# Reading an antibody interface with FeoA, edit by edit

A glutamate sits in a loop of the target, with two aromatic rings of the antibody against it. The target is a ferrous iron transporter FeoA-like domain-containing protein from Eubacteriales, and the binder is an antibody Fv. All structures and outcomes here are computational predictions, untested by experiment.

Target sequence: MSLSDLQIGQSGVIQSISGNEKLAKRLLALGCLEGTEVKLKARSPFKDPLIITFRGFDLAIRKNDAKNIILA

Starting design: VH: QVQLVQSGAEVKKPGASVKVSCKASGYTFTNYFMHWVRQAPGQGLEWMGYILPKSGKTKYHQNFKDRVTMTRDTSISTAYMELSRLRSDDTAVYYCARRDYLPGLGKGFGYWGQGTTVTVSS VL: DIVMSQSPSSLSASVGDRVTITCKSSQSLSPYLSDKPILAWYQQKPGKSPKLLIYWASKLESGVPDRFSGSGSGTDFTLTISSLQPEDFATYYCQQFLRGTTFGQGTKLEIK

A model of the two together, with the target as the first chain:
């Protein structure tokens, strides 16, 4: 199951992040890493980004990058 | 330095249970999955499951799902693996292992405990 | 589960030989739109814990001699030792970490 498989309001715990090194470095800098619980807050109907929330932060994740964020 | 130190060797009879401990140091214990891997004599490495110490969330390989329980005590940075209803083919070295990371990206298991030999014999 | 198959199960070689060990996965190990397969190689000597040699199919772990190399993509991967040394006598395992984790069954390398 990946981050892209969440329904709005559903939460998951990050098991691994792969594919996009630049995104992975940014997520690490924000404290969003293995073991972080994230929740899908919204999807853009016209854009592909998912809006996730963790620790009170909202972050836009492109759908293709979300496919590479595996949930525990 | 990340260090994983496991409890000592165990000898058990069939039908008993064993609980192996893995004490972590040198990192924030609650932030990383702890994995358990076993190896029967002369055999390969077999992944058993993991625990996330922060929440206690677990995932078990199907072969162990009905007999394994993984727990932790965050106050002493220690993970546990308990295997019940032991059989002779559970004789193995049991390892705890943690994934190593470059910034944000996972590598393989860079950190291993020293292993705990569990012998199951009648 | 992603199944990992290694070959050969064992081999014997002499010091100085080039050896190649292969690993096949039942599914592609490449993340979506990525060329970095989530595939690792380990060395294990008798009585010791496994040691990470290679990650992402081809990246050498720090402190690993450059005679070790990895290659491959998709489902087919190789570990190569370009000039075998006496200390390379060991069992070698591949491992996927793309979806959960699974190990290959191992390849025992014996030095003649």
């Amino acid at each position: 199951m990946s981050l892209s498989d969440l329904q709005i309001g559903q939460s998951g715990v990050i098991q691994s992040i792969s594919g996009n090194e630049k995104l992975a470095k940014r997520l690490l800098a924000l404290g969003c890493l293995e073991g972080t619980e994230v929740k899908l807050k919204a999807r853009s109907p016209f854009k592909d980004p998912l809006i996730i929330t963790f620790r009170g932060f909202d972050l836009a994740i492109r759908k293709n990058d979300a496919k590479n964020i595996i949930l525990a | 330095q990340v260090q994983l130190v496991q409890s000592g060797a165990e000898v058990k009879k069939p039908g008993a249970s064993v609980k192996v401990s893995c004490k972590a140091s040198g990192y924030t214990f609650t932030n990383y999955f702890m994995h358990w891997v076993r190896q029967a004599p002369g055999q390969g490495l077999e992944w058993m499951g993991y625990i996330l110490p922060k929440s206690g969330k677990t995932k078990y390989h199907q072969n162990f799902k009905d007999r394994v329980t993984m727990t932790r005590d965050t106050s002493i940075s220690t993970a546990y693996m308990e295997l019940s209803r032991l059989r002779s083919d559970d004789t193995a070295v049991y390892y705890c292992a943690r994934r190593d990371y470059l910034p944000g990206l996972g590598k393989g298991f860079g950190y291993w405990g020293q292993g705990t030999t569990v012998t199951v014999s009648s | 589960d992603i199944v990992m198959s290694q070959s050969p199960s064992s081999l014997s070689a002499s010091v100085g030989d080039r050896v190649t060990i292969t690993c096949k996965s039942s599914q592609s190990l490449s993340p979506y739109l990525s060329d970095k397969p989530i595939l690792a190689w380990y060395q294990q000597k008798p009585g010791k814990s496994p040691k990470l040699l290679i990650y992402w199919a081809s990246k050498l772990e720090s402190g690993v001699p450059d005679r070790f190399s990895g290659s491959g993509s998709g489902t087919d991967f190789t570990l190569t030792i370009s000039s075998l040394q006496p200390e390379d006598f060991a069992t070698y395992y591949c491992q996927q970490f793309l979806r959960g984790t699974t190990f290959g069954q191992g390849t025992k390398l014996e030095i003649k």

Heavy-chain residues carry the prefix H:, light-chain residues L:, and target residues none. Numbering is sequential along each chain.

That glutamate is Glu34, and the rings belong to H:Phe33 and H:Tyr101. Elsewhere, H:Leu105 lies against Ser18, Glu21 and Ala24, while the light chain's CDR-L1 loop reaches from Ser18 to the helical Asn64, Lys67 and Asn68. Each mutant is built on and compared with the working design, the best so far.

## H:Y101M/L:Y32D

H:Y101M/L:Y32D is expected to hurt. H:Tyr101 in CDR-H3 hydrogen-bonds to Glu34, which a methionine side chain cannot do, and L:Tyr32 in CDR-L1 rests against Asn64 and Lys67. The mutant cannot be placed reliably, so its contacts are unknown and either edit could be responsible.

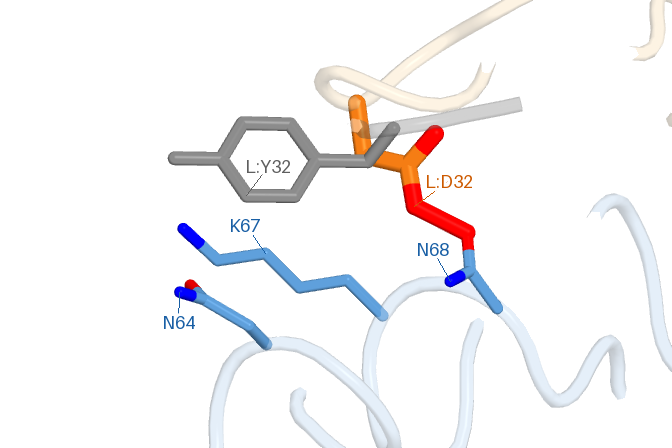
L:Y32D beside Asn64, Lys67 and Asn68, with the old side chain gray, the new one orange and target residues blue. Throughout, dashed lines are the polar contacts of just the one model drawn; a bond that most other predictions lack is treated as absent in the text.

## H:G106N/L:P31N

With H:G106N/L:P31N, predicted binding is weaker. H:Gly106 in CDR-H3 grazes Ile17, and L:Pro31 in CDR-L1 meets Ser18 and Gly19. Replacing flexible glycine and rigid proline could reshape both loops, though no dependable model shows how.

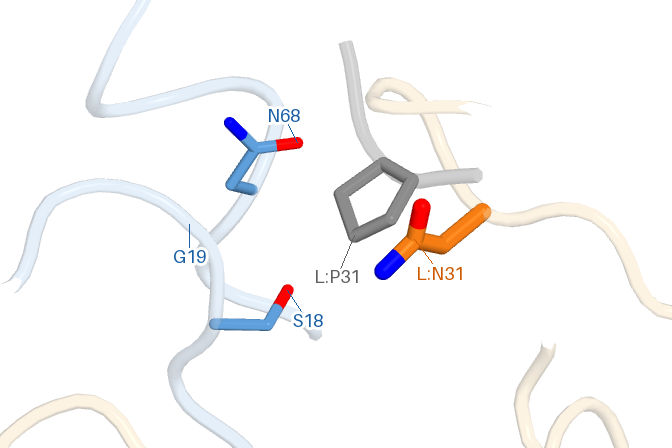
L:P31N near Ser18, Gly19 and Asn68.

## H:K57N/L:Y32D

H:K57N/L:Y32D comes out behind in the prediction. It shortens a CDR-H2 side chain that reaches Ala72 and removes the ring beside Asn64 and Lys67. The new arrangement is uncertain, and the two effects cannot be separated.

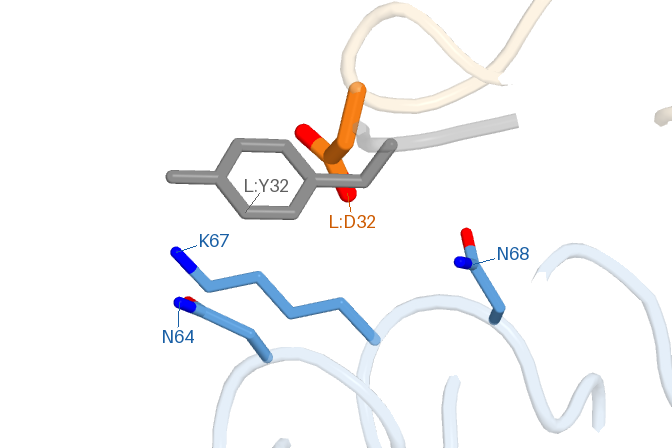
L:Y32D overlaid on the working design's pose, with Asn64, Lys67 and Asn68.

## H:G106N

H:G106N is computed to be favorable and enters the working design. Asparagine brushes Ser16 as well as Ile17, while H:Pro103 loses contact with Leu28. These small shifts do not explain the gain. The result does point to L:P31N as the liability in the earlier pair.

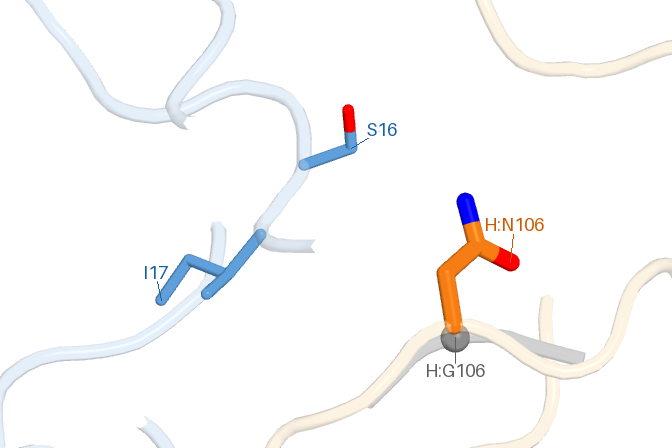
H:G106N beside Ser16 and Ile17.

## H:Y101M/L:K36R

Under H:Y101M/L:K36R, the modelled interface deteriorates sharply. In the working design, H:Tyr101 hydrogen-bonds to Glu34 and L:Lys36 in CDR-L1 forms a salt bridge with Glu21. Methionine lacks the hydroxyl, and arginine keeps the charge but alters its reach. Without a trustworthy structure, neither can be singled out.

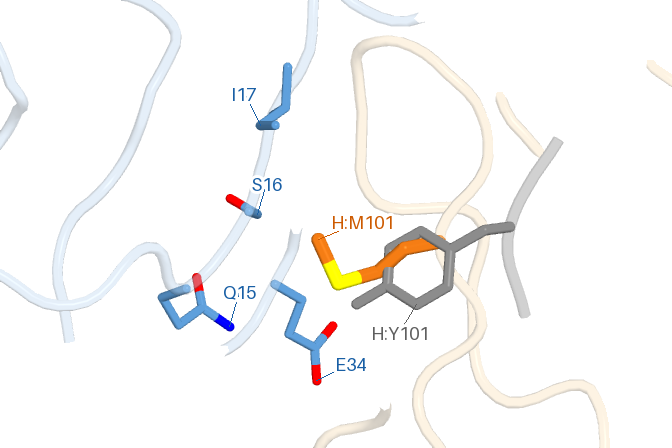
H:Y101M overlaid on the working design's pose, with Gln15, Ser16, Ile17 and Glu34.

## H:R99N

H:R99N is expected to hurt considerably. H:Arg99 in CDR-H3 only skims Gln15, Ser16 and Glu34, and the mutant's placement is unresolved. A long, positive side chain near Glu34 may matter more than such light contact suggests, since charges attract without touching.

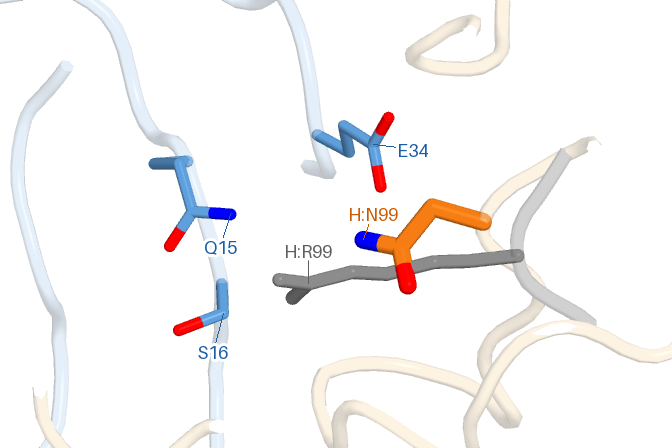
H:R99N overlaid on the working design's pose, with Gln15, Ser16 and Glu34.

## H:Y101W

Predicted binding is weaker with H:Y101W. Tryptophan settles against the target's Leu33, giving up tyrosine's hydrogen bond and packing with Glu34. H:Arg99 gains a salt bridge to Glu34 and H:Pro103 regains Leu28, but H:Leu105 loses Ile17 and Ser18. The larger ring seems to shift the loop at a net cost.

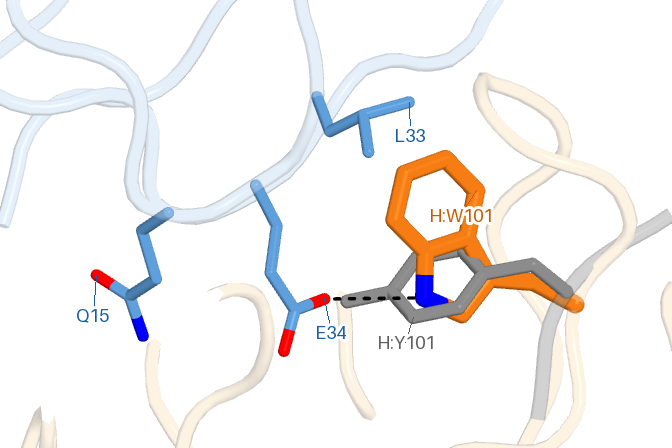
H:Y101W with the target's Gln15, Leu33 and Glu34.

## L:Y32L

L:Y32L is computed to be unfavorable. Tyrosine lies along Asn64 and Lys67, with a backbone hydrogen bond to Asn68. Leucine may fit that surface less well than the flat ring, but its contacts cannot be read with confidence.

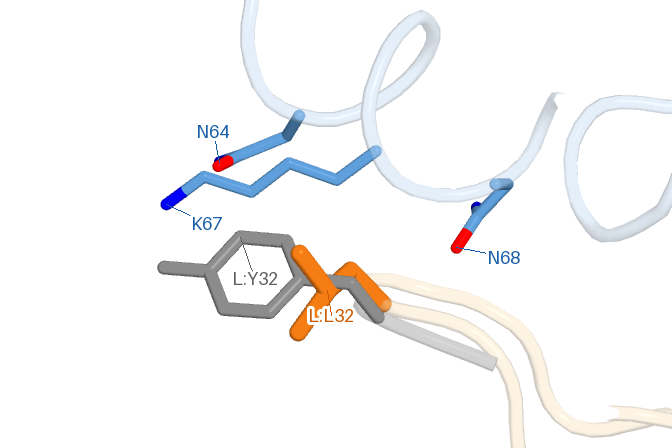
L:Y32L beside Asn64, Lys67 and Asn68.

## L:S34D

L:S34D falls behind in the prediction. Both side chains at this CDR-L1 position touch Gly19, but L:Lys36 trades its salt bridge with Glu21 for a hydrogen bond to the Gly19 backbone, and H:Leu52 loses Gly35. The added negative charge plausibly disturbs the nearby lysine–glutamate pair.

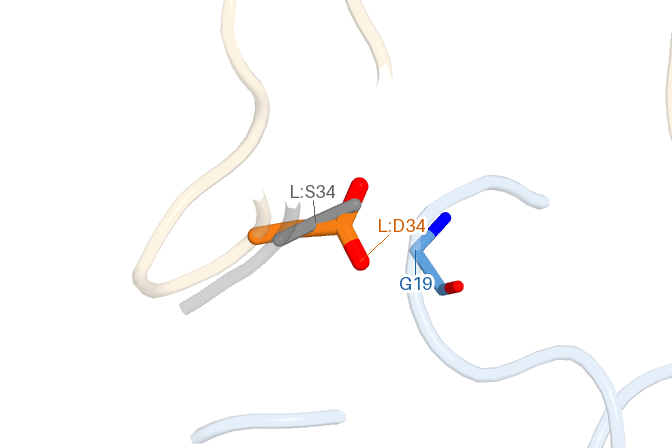
L:S34D next to Gly19.

## L:Y32D

With L:Y32D alone, predicted binding is much weaker. Aspartate might seem a natural partner for Lys67, yet no reliable complex emerges. A short, charged group is costly to strip of water and probably replaces little of the packing against Asn64 and Lys67. It may well have burdened both earlier pairs containing it.

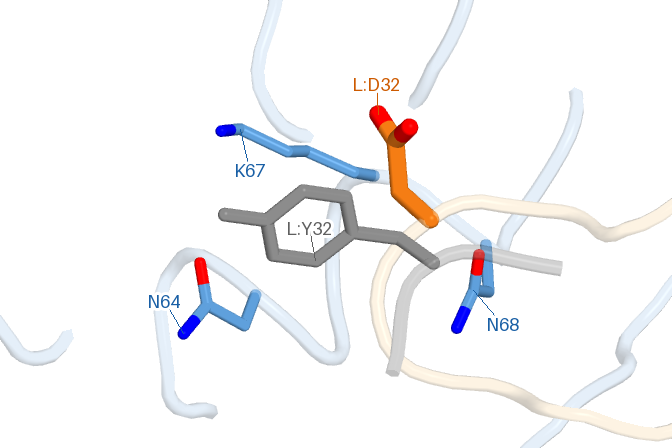
L:Y32D superimposed on the working design's pose, near Asn64, Lys67 and Asn68.

## L:I38L

With L:I38L, the modelled interface improves greatly, and the edit joins H:G106N in the working design. This CDR-L1 residue touches Ser18 before and after, so the contacts leave the gain unexplained. Moving the side chain's branch one carbon outward may ease the fit.

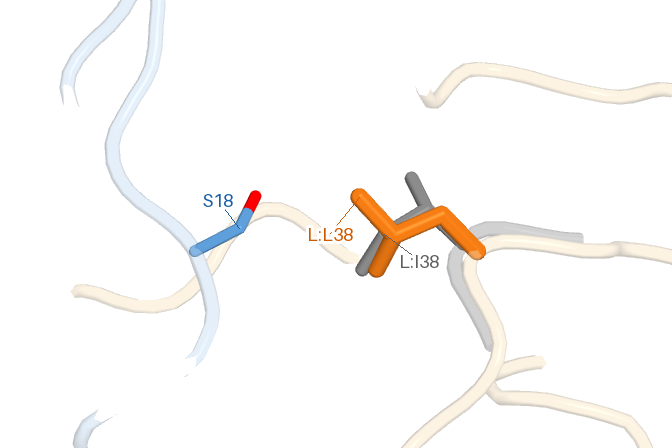
L:I38L next to Ser18.

## H:L52Y/L:P31Y

H:L52Y/L:P31Y comes out far behind in the prediction. H:Leu52 in CDR-H2 sits against Gly35, and L:Pro31 against Gly19. Facing glycine means lying close to the target's backbone, perhaps with no room for tyrosine. The mutant's geometry is too uncertain to tell which site suffers.

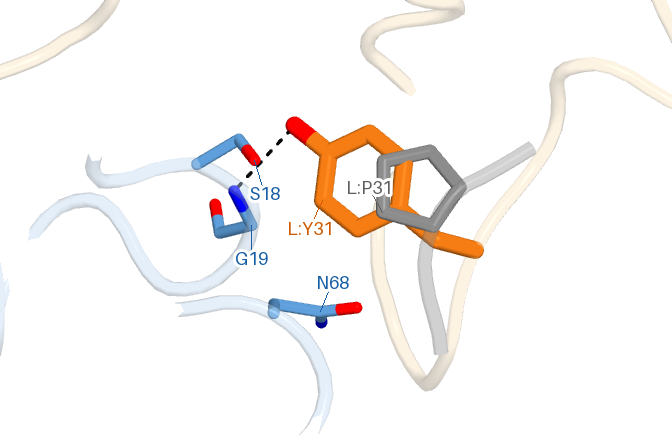
L:P31Y near Ser18, Gly19 and Asn68.

## H:Y101H

H:Y101H is computed to be strongly unfavorable. Histidine is aromatic and can donate a hydrogen bond, but it is shorter than tyrosine and may not reach Glu34 in the same way. No well-defined complex is available to confirm this.

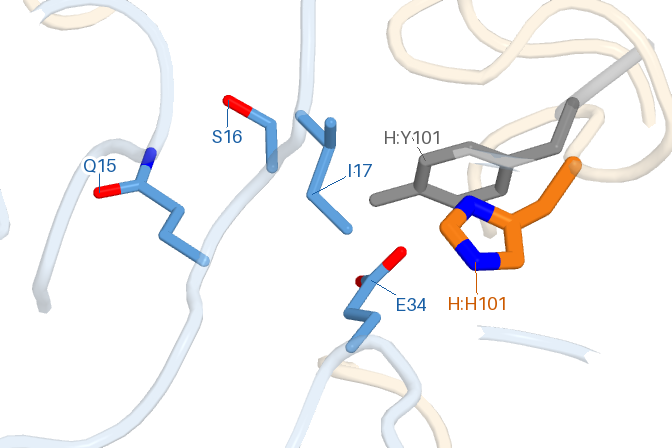
H:Y101H with Gln15, Ser16, Ile17 and Glu34.

## H:N31T/H:F33Y

H:N31T/H:F33Y is expected to hurt badly. In CDR-H1, H:Asn31 lightly touches Glu34 and Gly35, while H:Phe33 nestles among Gln15, Glu34 and Ala72, with a backbone hydrogen bond to Glu34. An added hydroxyl could crowd that spot, or threonine could distort the loop; the mutant's uncertain placement leaves both possible.

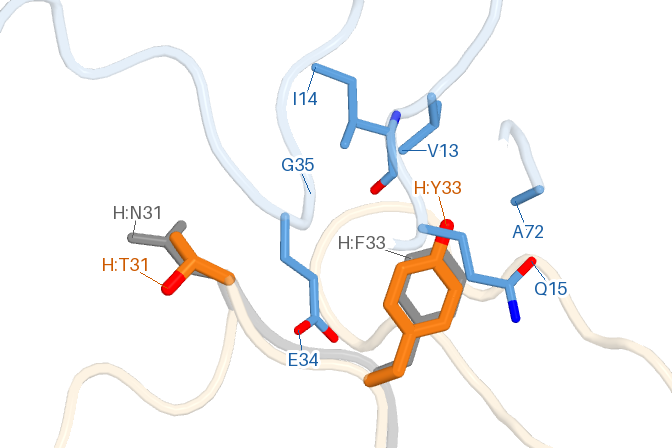
H:N31T/H:F33Y overlaid on the working design's pose, with Gln15, Glu34, Gly35 and Ala72.

## H:Y101R

Predicted binding is far weaker with H:Y101R. Despite its complementary charge, arginine only grazes the target's Leu33 and Glu34, and the hydrogen bond disappears. H:Tyr32 loses Glu34 and H:Asn106 loses Ser16, although H:Phe33 gains Ile14. Charge apparently cannot substitute for tyrosine's shape and hydroxyl position.

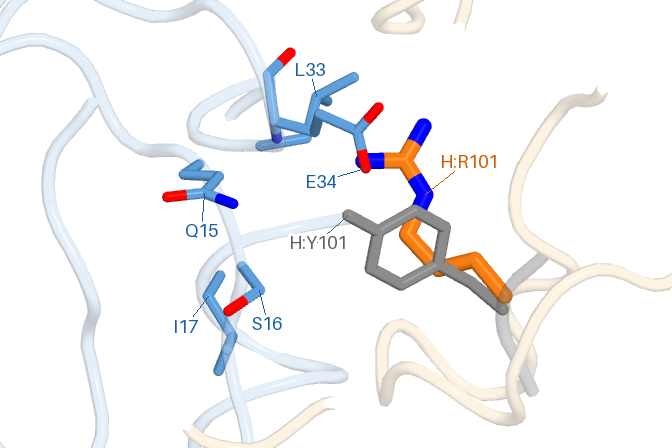
H:Y101R with the target's Gln15, Ser16, Ile17, Leu33 and Glu34.

## H:L105F

The modelled interface deteriorates markedly with H:L105F. Phenylalanine keeps this CDR-H3 position's contacts with Ser18, Gly19, Glu21 and Ala24 and adds Asn20. Meanwhile, L:Pro31 gains Ser18, and H:Tyr32 shifts from Glu34 to the target's Leu33. The ring may nudge the antibody out of its preferred seat: more contact need not mean a better fit.

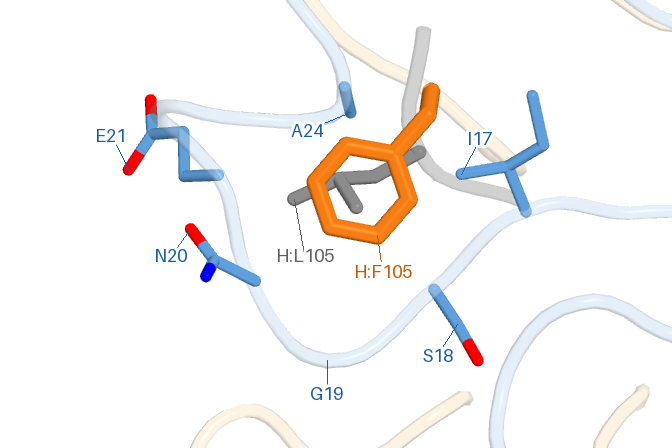
H:L105F among Ile17, Ser18, Gly19, Asn20, Glu21 and Ala24.

## H:P103L/L:Y32V

H:P103L/L:Y32V comes out ahead in the prediction, and both edits are kept. In CDR-H3, leucine touches Lys25 as proline does. Valine retains the Lys67 contact and the backbone hydrogen bond to Asn68, and recovers Asn64, which tyrosine no longer packs against at this stage. Compact valine may suit this surface, or removing proline may relax CDR-H3; neither edit is tested alone.

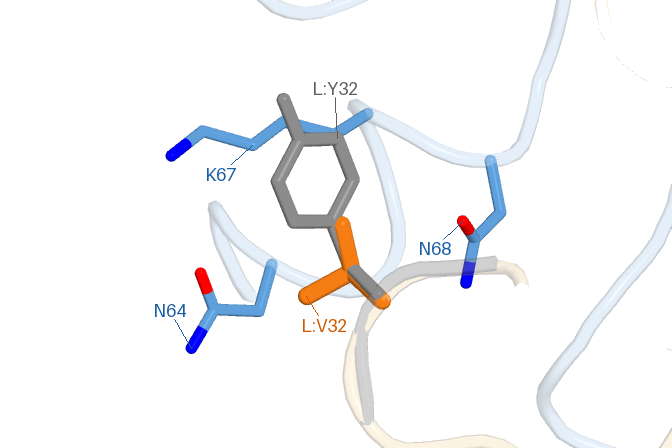
L:Y32V beside Asn64, Lys67 and Asn68.

## The resulting design

The best design overall carries H:P103L/H:G106N/L:Y32V/L:I38L. Its interface is modelled with confidence, and its predicted binding is much stronger than that of the start.

Final sequence: VH: QVQLVQSGAEVKKPGASVKVSCKASGYTFTNYFMHWVRQAPGQGLEWMGYILPKSGKTKYHQNFKDRVTMTRDTSISTAYMELSRLRSDDTAVYYCARRDYLLGLNKGFGYWGQGTTVTVSS VL: DIVMSQSPSSLSASVGDRVTITCKSSQSLSPVLSDKPLLAWYQQKPGKSPKLLIYWASKLESGVPDRFSGSGSGTDFTLTISSLQPEDFATYYCQQFLRGTTFGQGTKLEIK

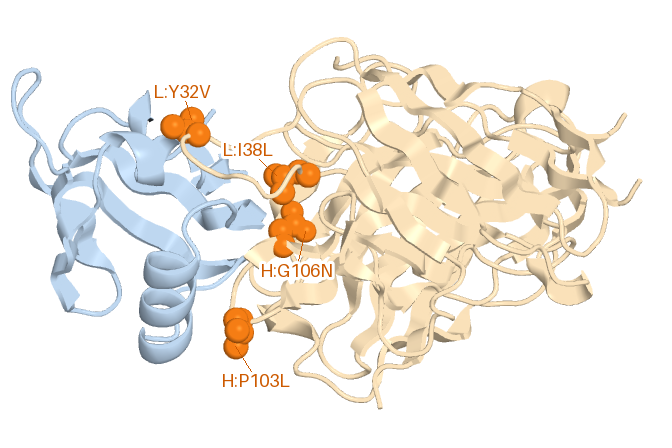
The whole final complex, with the target pale blue, the binder pale orange and side chains that differ from the start as orange spheres.

## What this target wants from a binder

Around Glu34, the predictions favor aromatic packing combined with well-placed polar groups. H:Tyr101 supplies a ring and a hydrogen bond, and outperforms tryptophan, histidine and arginine. H:Arg99 ends up forming a salt bridge with Glu34 and hydrogen bonds with Gln15, while H:Tyr32 and H:Phe33 complete the cluster.

From Ile17 to Lys25, they favor moderate size: leucine at H:105 and L:38, and asparagine at H:106, whose backbone bonds to that of Ile17 in the final model. L:Pro31 against Gly19 and L:Lys36 opposite Glu21 appear worth keeping. Valine at L:32, facing Asn64 and Lys67, is supported only together with leucine at H:103.

The predictions argue against aspartate at L:32 or L:34, a short neutral replacement for H:Arg99, and phenylalanine at H:105. Less certainly, since the evidence comes from paired edits, they also discourage extra bulk at H:33 or opposite Gly19 and Gly35.